# Varying a minibinder against a metallo-beta-lactamase domain protein

Our target is a metallo-beta-lactamase domain protein from Actinomycetaceae.

Target sequence: MLSYYTAEPVTERVTAIRSLTGEILYLVRGRDRAILIDTGVGVRGLRALVESLTDKPLTVLLTHGHVDHAMGAGEFDEVHLNILDLPVYREMAGLEVRREYIAMGLGERVQMLEDGDFVPPFPVNVRAMNDGEIFDAGDLQVQALHFPGHTPGMTAFLIVDERVLVLGDGCNQRTFLFDHNSVSVEEYRDNVVTLDERTRGRYDRVLITHGVIDVPVTILGEASRLCDEVLAGHSDEVPFEFLGHHALVARAFDEQTGARRDGGFFNLVYDPARLHRA

Starting binder: PSKVEEFLERNGSSETKREIAEELEPYLEEIEEYHEKILALEDGKYDEENQEKYWDAEDEFLAKVLELQKKYGKDEANFVATNMYLLFILGD

In silico complex, binder last:
């Protein structure tokens, strides 16, 4: 039987939970409540792990509606999502989509999961989440910050008292901006600048939800600068294919590590037909 | 008192907020209708027809939100849409 989730400390009050497929969820423990950021792909066992780490009432916050972040929501009682991602959430709720996603990371080992090992997607009554909304855990607060780009409802979370900014899939080592739900490079660039302005001076640490826990604190500046270069026609245009989609990667990277060859961290995977606003 | 009036009482009244809420109300009423039919089913049962109608109604609602974003700005349209959705669908 697969051990799907493992926990490791990030700060005194923030614990990372890694899924077997590489997603990273964050448990924030306050005096009066705990807050869980993201729920993974919906393999059962997450709730049990969270309950082993805290006995406090739990609020769940989703960064976005994609299969690998939102599909465990059904194990929990109080789940928040930006409603602009409701179509994204529903589009990906099926077990076939989840199995296909897991198979990309685990190959044939996905067959070790029976249908009963998955959290059912229905009915799920997610609560609508406002931009700027504060979730109070007693001695700390988490603020939702709408950050559209990767998806329309993508939300970053500022753990105010820990001075930690969680970007979800809004920025990654290779940031996906080519799906039919993603915005143009130009709009993403403007949204990065807006988030940077809203958060300036409010964090000392940045977390993402795939691969590595810590990323450069300067990642938003890296993102806007790379977007400017792509929009000016300065892209390595590395061919990339994912689930039948053809896209370009802005900077050459090492295939084994995913790292940019020029030493930067942020990379962009984009659709050359959608550089500018429609 | 209507959901529009309840929204305005909770969130502050303005001509813009009222206009947006009034335009969204019929879309949310339709979502609520199918949502309630889906929730009335026994555990493990699936109502394909009502589920599809629910999704269609949700898509129409979100398309209207995007239209209102262009007319009134993203911040105002999203705020009203989010809080009206909470009143109709999640009971808050």
């Amino acid at each position: 039987m697969l051990s799907y989730y493992t926990a490791e400390p990030v700060t005194e009050r923030v614990t990372a939970i890694r899924s077997l497929t590489g997603e990273i969820l964050y448990l924030v423990r306050g005096r009066d409540r705990a807050i869980l950021i993201d729920t993974g792909v919906g393999v059962r066992g997450l709730r049990a792990l969270v309950e082993s780490l805290t006995d406090k009432p739990l609020t769940v916050l989703l960064t976005h509606g994609h299969v690998d972040h939102a599909m465990g929501a059904g194990e929990f009682d109080e789940v928040h999502l930006n409603i602009l991602d409701l179509p994204v959430y529903r589009e990906m709720a099926g077990l076939e989509v989840r199995r296909e996603y897991i198979a990309m990371g685990l190959g044939e080992r996905v067959q070790m999961l029976e249908d009963g090992d998955f959290v059912p997607p229905f009915p799920v009554n997610v609560r609508a989440m406002n931009d700027g909304e504060i979730f109070d855990a007693g001695d700390l607060q988490v603020q939702a910050l709408h950050f559209p780009g990767h998806t329309p409802g993508m939300t970053a979370f500022l753990i105010v008292d820990e001075r930690v900014l969680v970007l979800g899939d809004g920025c990654n080592q290779r940031t996906f901006l080519f799906d039919h739900n993603s915005v143009s490079v130009e709009e993403y660039r403007d949204n990065v600048v807006t988030l940077d302005e809203r958060t300036r001076g409010r964090y000392d640490r940045v977390l993402i939800t795939h691969g590595v826990i810590d990323v450069p604190v300067t990642i938003l500046g890296e993102a806007s600068r790379l977007c400017d270069e792509v929009l000016a026609g300065h892209s390595d245009e590395v061919p990339f294919e994912f689930l039948g989609h053809h896209a370009l990667v802005a900077r050459a990277f090492d295939e084994q590590t995913g790292a940019r060859r020029d030493g930067g961290f942020f990379n962009l995977v984009y659709d050359p037909a959608r550089l500018h606003r429609a | 008192p209507s959901k529009v009036e309840e929204f305005l009482e909770r969130n502050g009244s303005s001509e813009t907020k009222r206009e947006i809420a009034e335009e969204l109300e019929p879309y949310l009423e339709e979502i609520e209708e199918y949502h309630e039919k889906i929730l009335a089913l026994e555990d493990g049962k699936y109502d394909e027809e009502n589920q599809e109608k629910y999704w269609d109604a949700e898509d129409e609602f979100l398309a209207k939100v995007l239209e209102l974003q262009k007319k009134y700005g993203k911040d105002e349209a999203n705020f009203v849409a989010t809080n009206m959705y909470l009143l109709f669908i999640l009971g808050d």

Every structure here, and every mutation's effect, is inferred from computer predictions rather than measured.

## Round 1: Asn83Asp

We mutate the best design so far, our template, beginning in helix 4, where Asn83 hydrogen-bonds to the target's Asn130. With Asn83Asp, predicted binding goes down sharply.

No reliable pose emerges. Aspartate is about the same size, but it is charged and its side chain cannot donate a hydrogen bond, so the neutral amide probably matters.

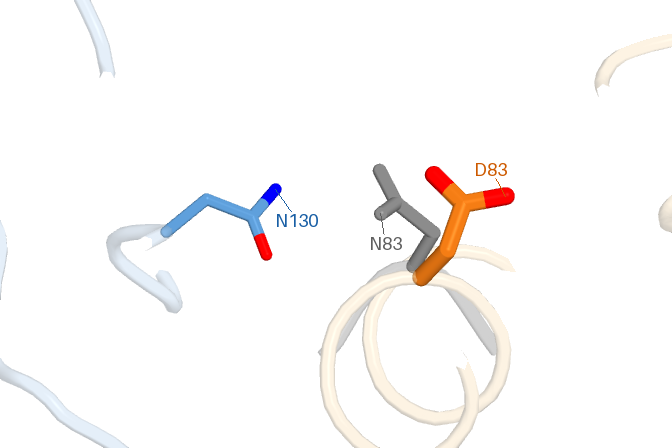
Asn83Asp beside the target's Asn130, with the old side chain gray, the new one orange and the target's residues blue. In every panel, a dashed line is a polar contact in that particular model; the description keeps to bonds found in a majority of the models.

## Round 2: Leu86Phe

One turn along, the binder's Leu86 rests against the target's Ala128. When Leu86Phe is introduced, the modelled complex is far weaker.

The binder cannot be placed with confidence. The likely difficulty is fitting a rigid ring into a space suited to leucine.

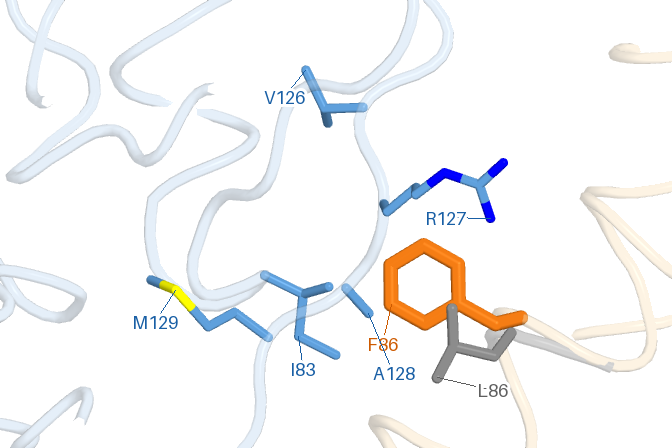
Leu86Phe, laid onto the earlier pose, with the target's Ile83 and Val126 to Met129.

## Round 3: Asn83His

Now histidine replaces Asn83, the partner of the target's Asn130. Carrying Asn83His, the binder is predicted to bind far worse than the template.

Again the pose is uncertain. Histidine can form hydrogen bonds, but its ring presumably cannot reproduce the amide's geometry.

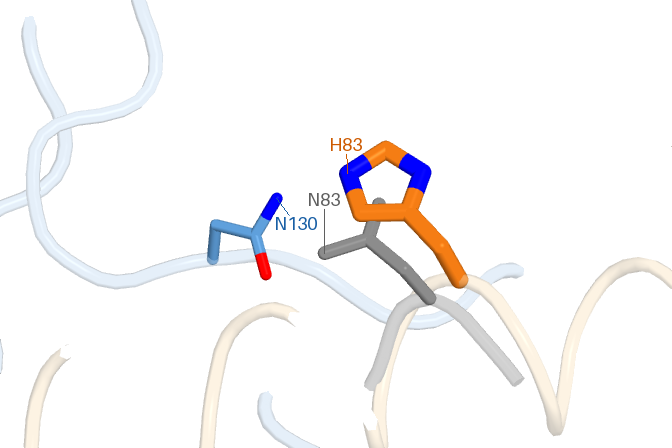
Asn83His beside the target's Asn130.

## Round 4: Ile38Leu/Tyr85Phe

The binder's Ile38, in helix 2, has no consistent partner, while Tyr85, in helix 4, lies against the target's Ile83 and Leu86. With Ile38Leu/Tyr85Phe, predicted binding roughly stays put, and we retain the starting template.

Phe85 keeps both contacts and Leu38 settles on none, while the binder's His35 loses its hydrogen bond to the target's Asn125. The ring at 85 seems to matter more than the hydroxyl, although we see this mutation only in a pair.

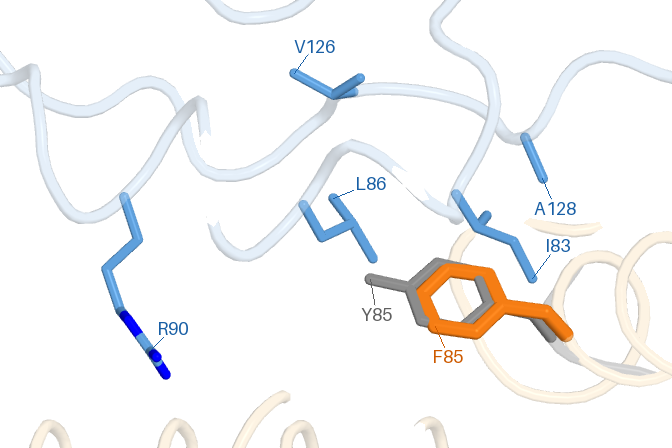
Tyr85Phe among the target's Ile83, Leu86, Arg90, Val126 and Ala128.

## Round 5: Leu62Val

In helix 3, the binder's Leu62 touches Pro87, in a target helix. When Leu62Val is introduced, the predicted complex is tighter, and this becomes our template.

Val62 meets both Leu84 and Pro87 of the target. The target's Arg90 also changes salt-bridge partners, leaving the binder's Glu58 for Glu52 and Asp56. A shorter hydrophobic side chain may let the helices settle together more comfortably.

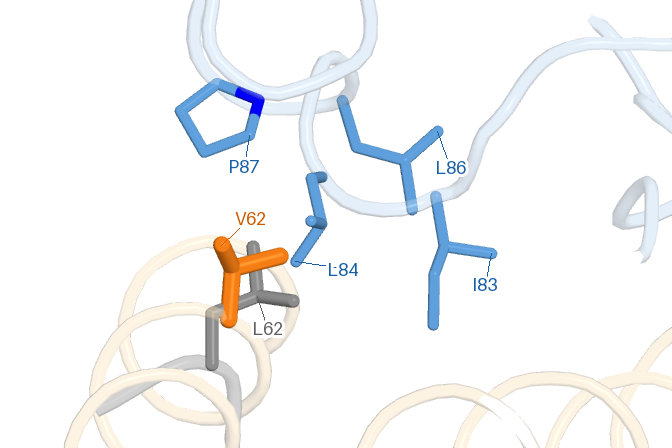
Leu62Val with the target's Ile83, Leu84, Leu86 and Pro87.

## Round 6: Ile38Val/Gln51Arg

The binder's Ile38 still lacks a regular contact, and Gln51, in helix 3, leans on the target's Pro123. Carrying Ile38Val/Gln51Arg, the binder is expected to bind worse than the template.

Val38 reaches the target's Phe122, but Arg51 finds no lasting partner. The target's Asn125 loses its bond to binder His35, and its Arg90 loses a salt bridge with binder Glu52 and a backbone hydrogen bond with binder Trp55. Added positive charge may disturb the Arg90 region, but we cannot separate the two mutations.

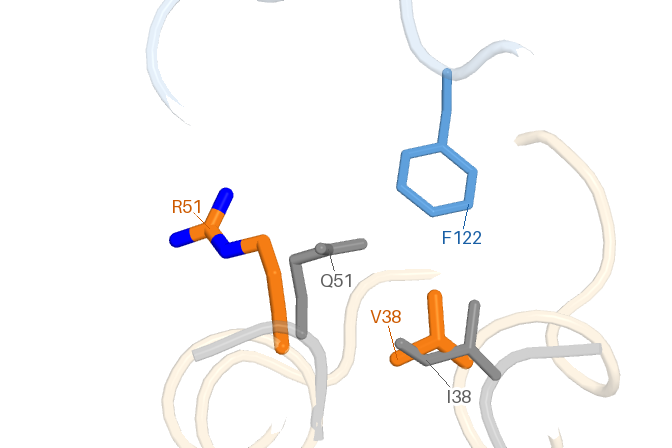
Ile38Val/Gln51Arg with the target's Phe122, the old binder laid onto the new pose.

## Round 7: Glu58Asp

The binder's Glu58, in helix 3, lies against the target's Leu86. With Glu58Asp, computed binding goes down.

Asp58 keeps that contact, but the hydrogen bonds from binder His35 and Trp55 to the target disappear. Since the charge is unchanged, length probably matters: glutamate offers more hydrocarbon to a leucine neighbour.

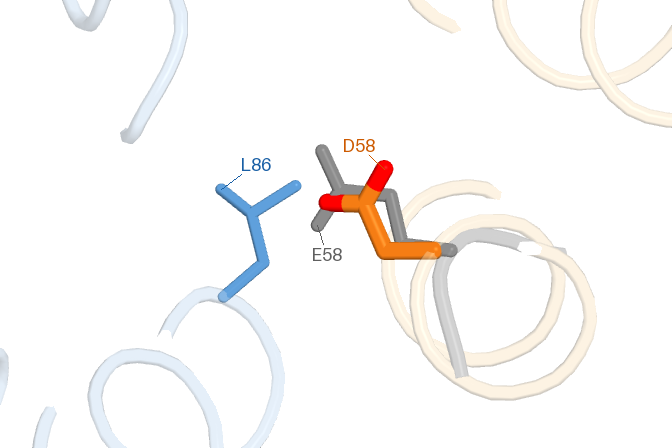
Glu58Asp beside the target's Leu86.

## Round 8: Thr82Val

In helix 4, the binder's Thr82 sits against a target loop at Ala128, Met129 and Asn130. When Thr82Val is introduced, the modelled complex is much weaker.

Val82 touches all three and adds the target's Ile83, so the contacts do not explain the loss. Valine swaps a hydroxyl for a methyl, which suggests that the site prefers some polarity.

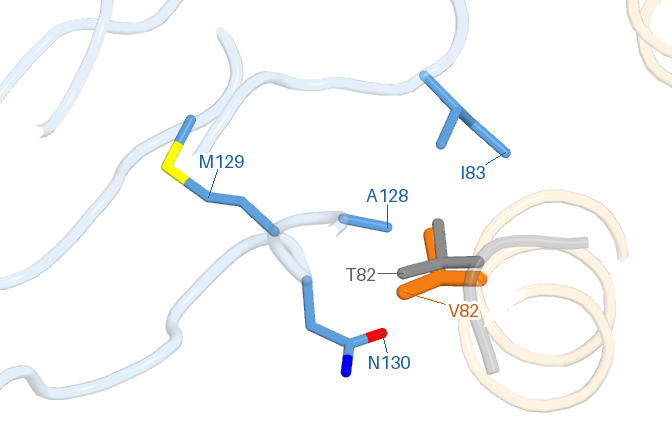
Thr82Val with the target's Ile83, Ala128, Met129 and Asn130.

## Round 9: Glu58Tyr

We return to the binder's Glu58, next to the target's Leu86. Carrying Glu58Tyr, the binder is predicted to bind far worse than the template.

There is no dependable pose to inspect. With a shorter acid and a bulky ring both disfavored, glutamate may offer a useful combination of reach, flexibility and charge.

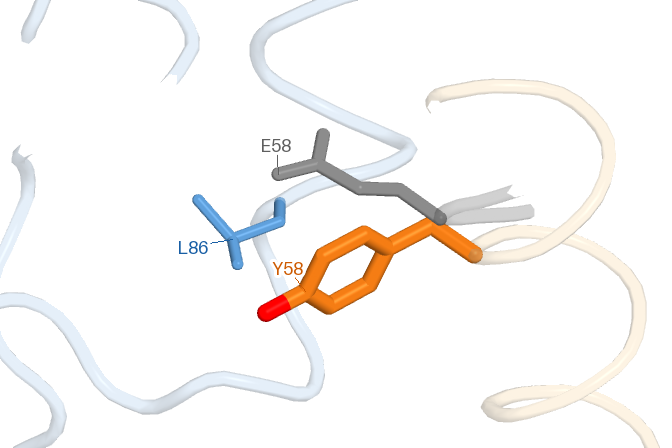
Glu58Tyr beside the target's Leu86.

## Round 10: Ile38Leu

Here the binder's Ile38, with no persistent hold on the target, changes alone. With Ile38Leu, predicted binding stays about level, so the template keeps isoleucine.

Leu38 makes no stable contact either, as we might expect for a conservative swap at the edge of an interface.

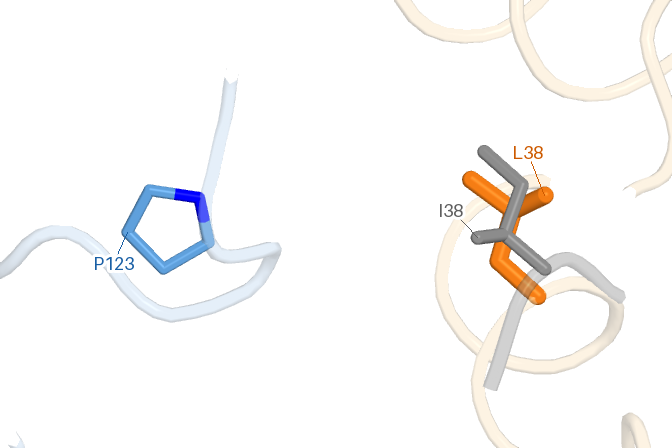
Ile38Leu with the target's Pro123.

## Round 11: Lys74Tyr/Asn83Gln

In the binder's helix 4, Lys74 forms a salt bridge with the target's Glu187, and Asn83 bonds to the target's Asn130. When Lys74Tyr/Asn83Gln is introduced, the computed complex is far weaker.

No convincing pose remains. Tyrosine removes the positive charge, and glutamine pushes the amide one carbon farther out. Either or both could be responsible.

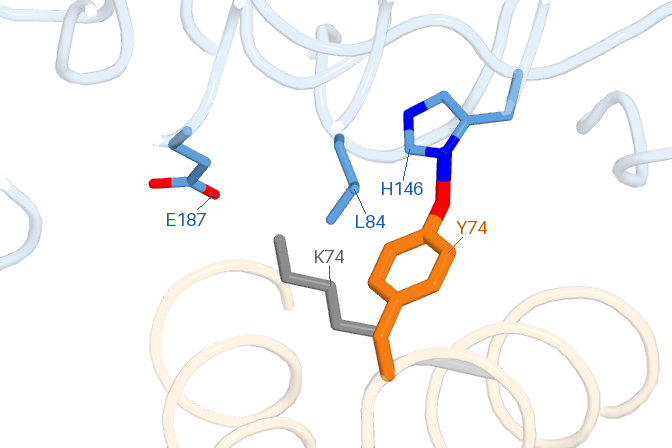
Lys74Tyr with the target's Leu84, His146 and Glu187.

## Round 12: Phe79Tyr

The binder's Phe79, also in helix 4, only grazes the target's Asn130. Carrying Phe79Tyr, the binder is expected to bind much like the template, which we leave unchanged.

Tyr79 makes the same glancing contact, so its hydroxyl apparently finds little to do.

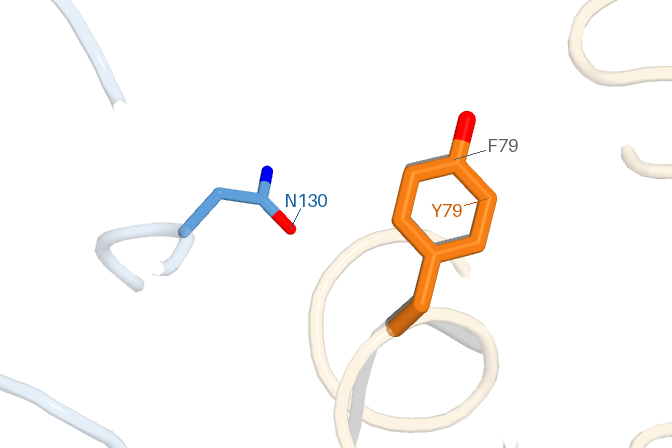
Phe79Tyr beside the target's Asn130.

## Round 13: Thr82Tyr

We come back to the binder's Thr82, against the target's Ala128 to Asn130. With Thr82Tyr, predicted binding falls steeply.

Tyr82 retains those neighbours, and binder Lys74 gains a hydrogen bond to the target's Asn191. However, binder His35 loses its bond to the target's Asn125, and binder Glu52 and Trp55 lose theirs to the target's Arg90. The large ring may shift the whole binder.

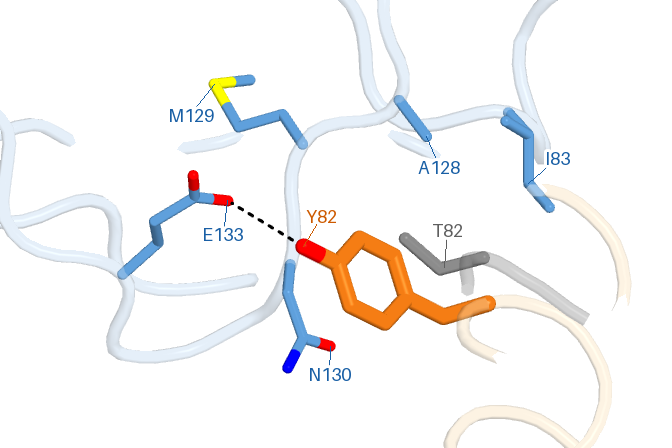
Thr82Tyr with the target's Ile83, Ala128 to Asn130, and Glu133.

## Round 14: Thr82Lys

Now lysine replaces that threonine, facing the same target loop. When Thr82Lys is introduced, the predicted complex is much weaker.

The binder has no well-defined placement. Taken together, valine, tyrosine and lysine suggest that this position needs to be both small and polar.

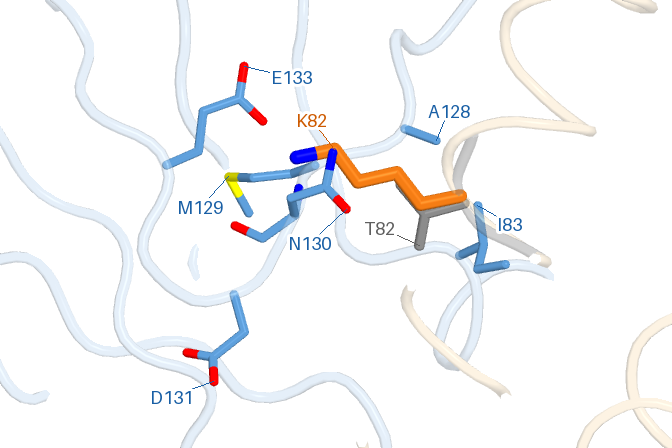
Thr82Lys, laid onto the earlier pose, with the target's Ile83, Ala128 to Asp131, and Glu133.

## Round 15: Leu66Phe/Leu90Asn

The binder's Leu66, in helix 3, just brushes the target's Leu84, while Leu90, in helix 4, rests on the target's Arg127. Carrying Leu66Phe/Leu90Asn, the binder is predicted to bind better than the template, and we keep both mutations.

Phe66 nestles against the target's Leu84 and Pro152. Asn90 still touches Arg127 and adds hydrogen bonds to the target's backbone at Val126 and Ala128. Elsewhere, the backbone bond between binder Trp55 and target Arg90 goes, as does a close approach of like charges between binder Asp75 and target Asp131. Fuller packing and new hydrogen bonds could both help, but neither mutation is tested alone.

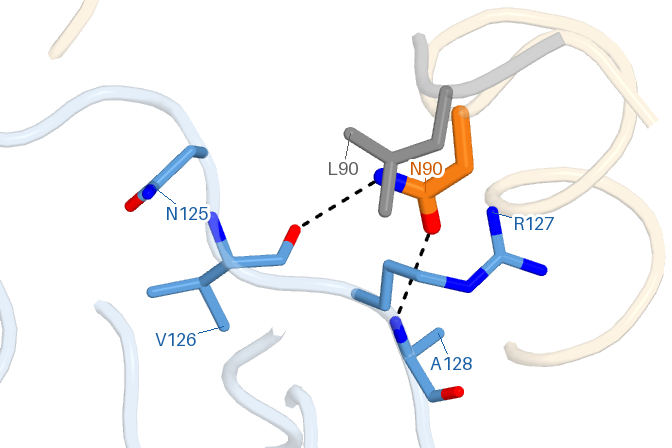
Leu90Asn with the target's Asn125, Val126, Arg127 and Ala128.

## Leu62Val/Leu66Phe/Leu90Asn together

Our best design carries these three mutations. Its interface is confidently modelled, and its predicted binding is far better than at the start.

Final binder: PSKVEEFLERNGSSETKREIAEELEPYLEEIEEYHEKILALEDGKYDEENQEKYWDAEDEFVAKVFELQKKYGKDEANFVATNMYLLFINGD

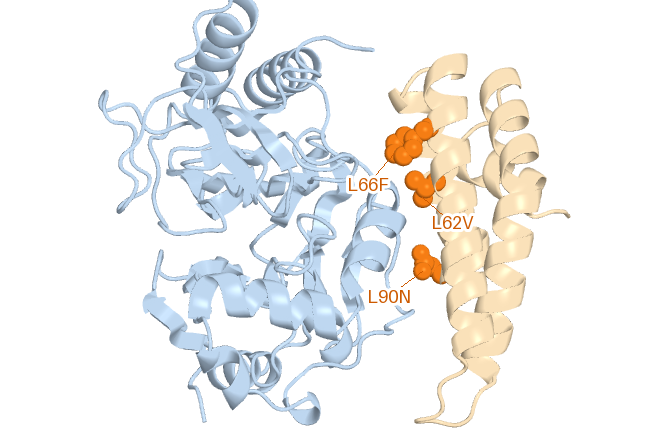
The whole final complex, target pale blue and binder pale orange, with the side chains changed by Leu62Val/Leu66Phe/Leu90Asn as orange spheres.

So what does this target want? Against its helical patch of Ile83, Leu84, Leu86 and Pro87, the predictions favor hydrophobic binder residues: Phe61, a compact Val62, Val65, Phe66 and an aromatic ring at 85. Around the target's Arg90, the final model places binder Trp55 and the acids Asp56 and Asp59. Binder Lys74 and Asp92 add salt bridges to the target's Glu187 and Arg127, respectively.

Along the target loop from Val126 to Asn130, the predictions favor closely fitted, mostly polar binder side chains: threonine at 82, asparagine at 83, leucine at 86 and, in company with Phe66, an asparagine at 90 that bonds to the target's backbone.

They tolerate leucine at binder position 38 and tyrosine at 79. They argue against shortening Glu58 or making it aromatic, putting a ring at 86, replacing Asn83, and enlarging Thr82 or removing its hydroxyl.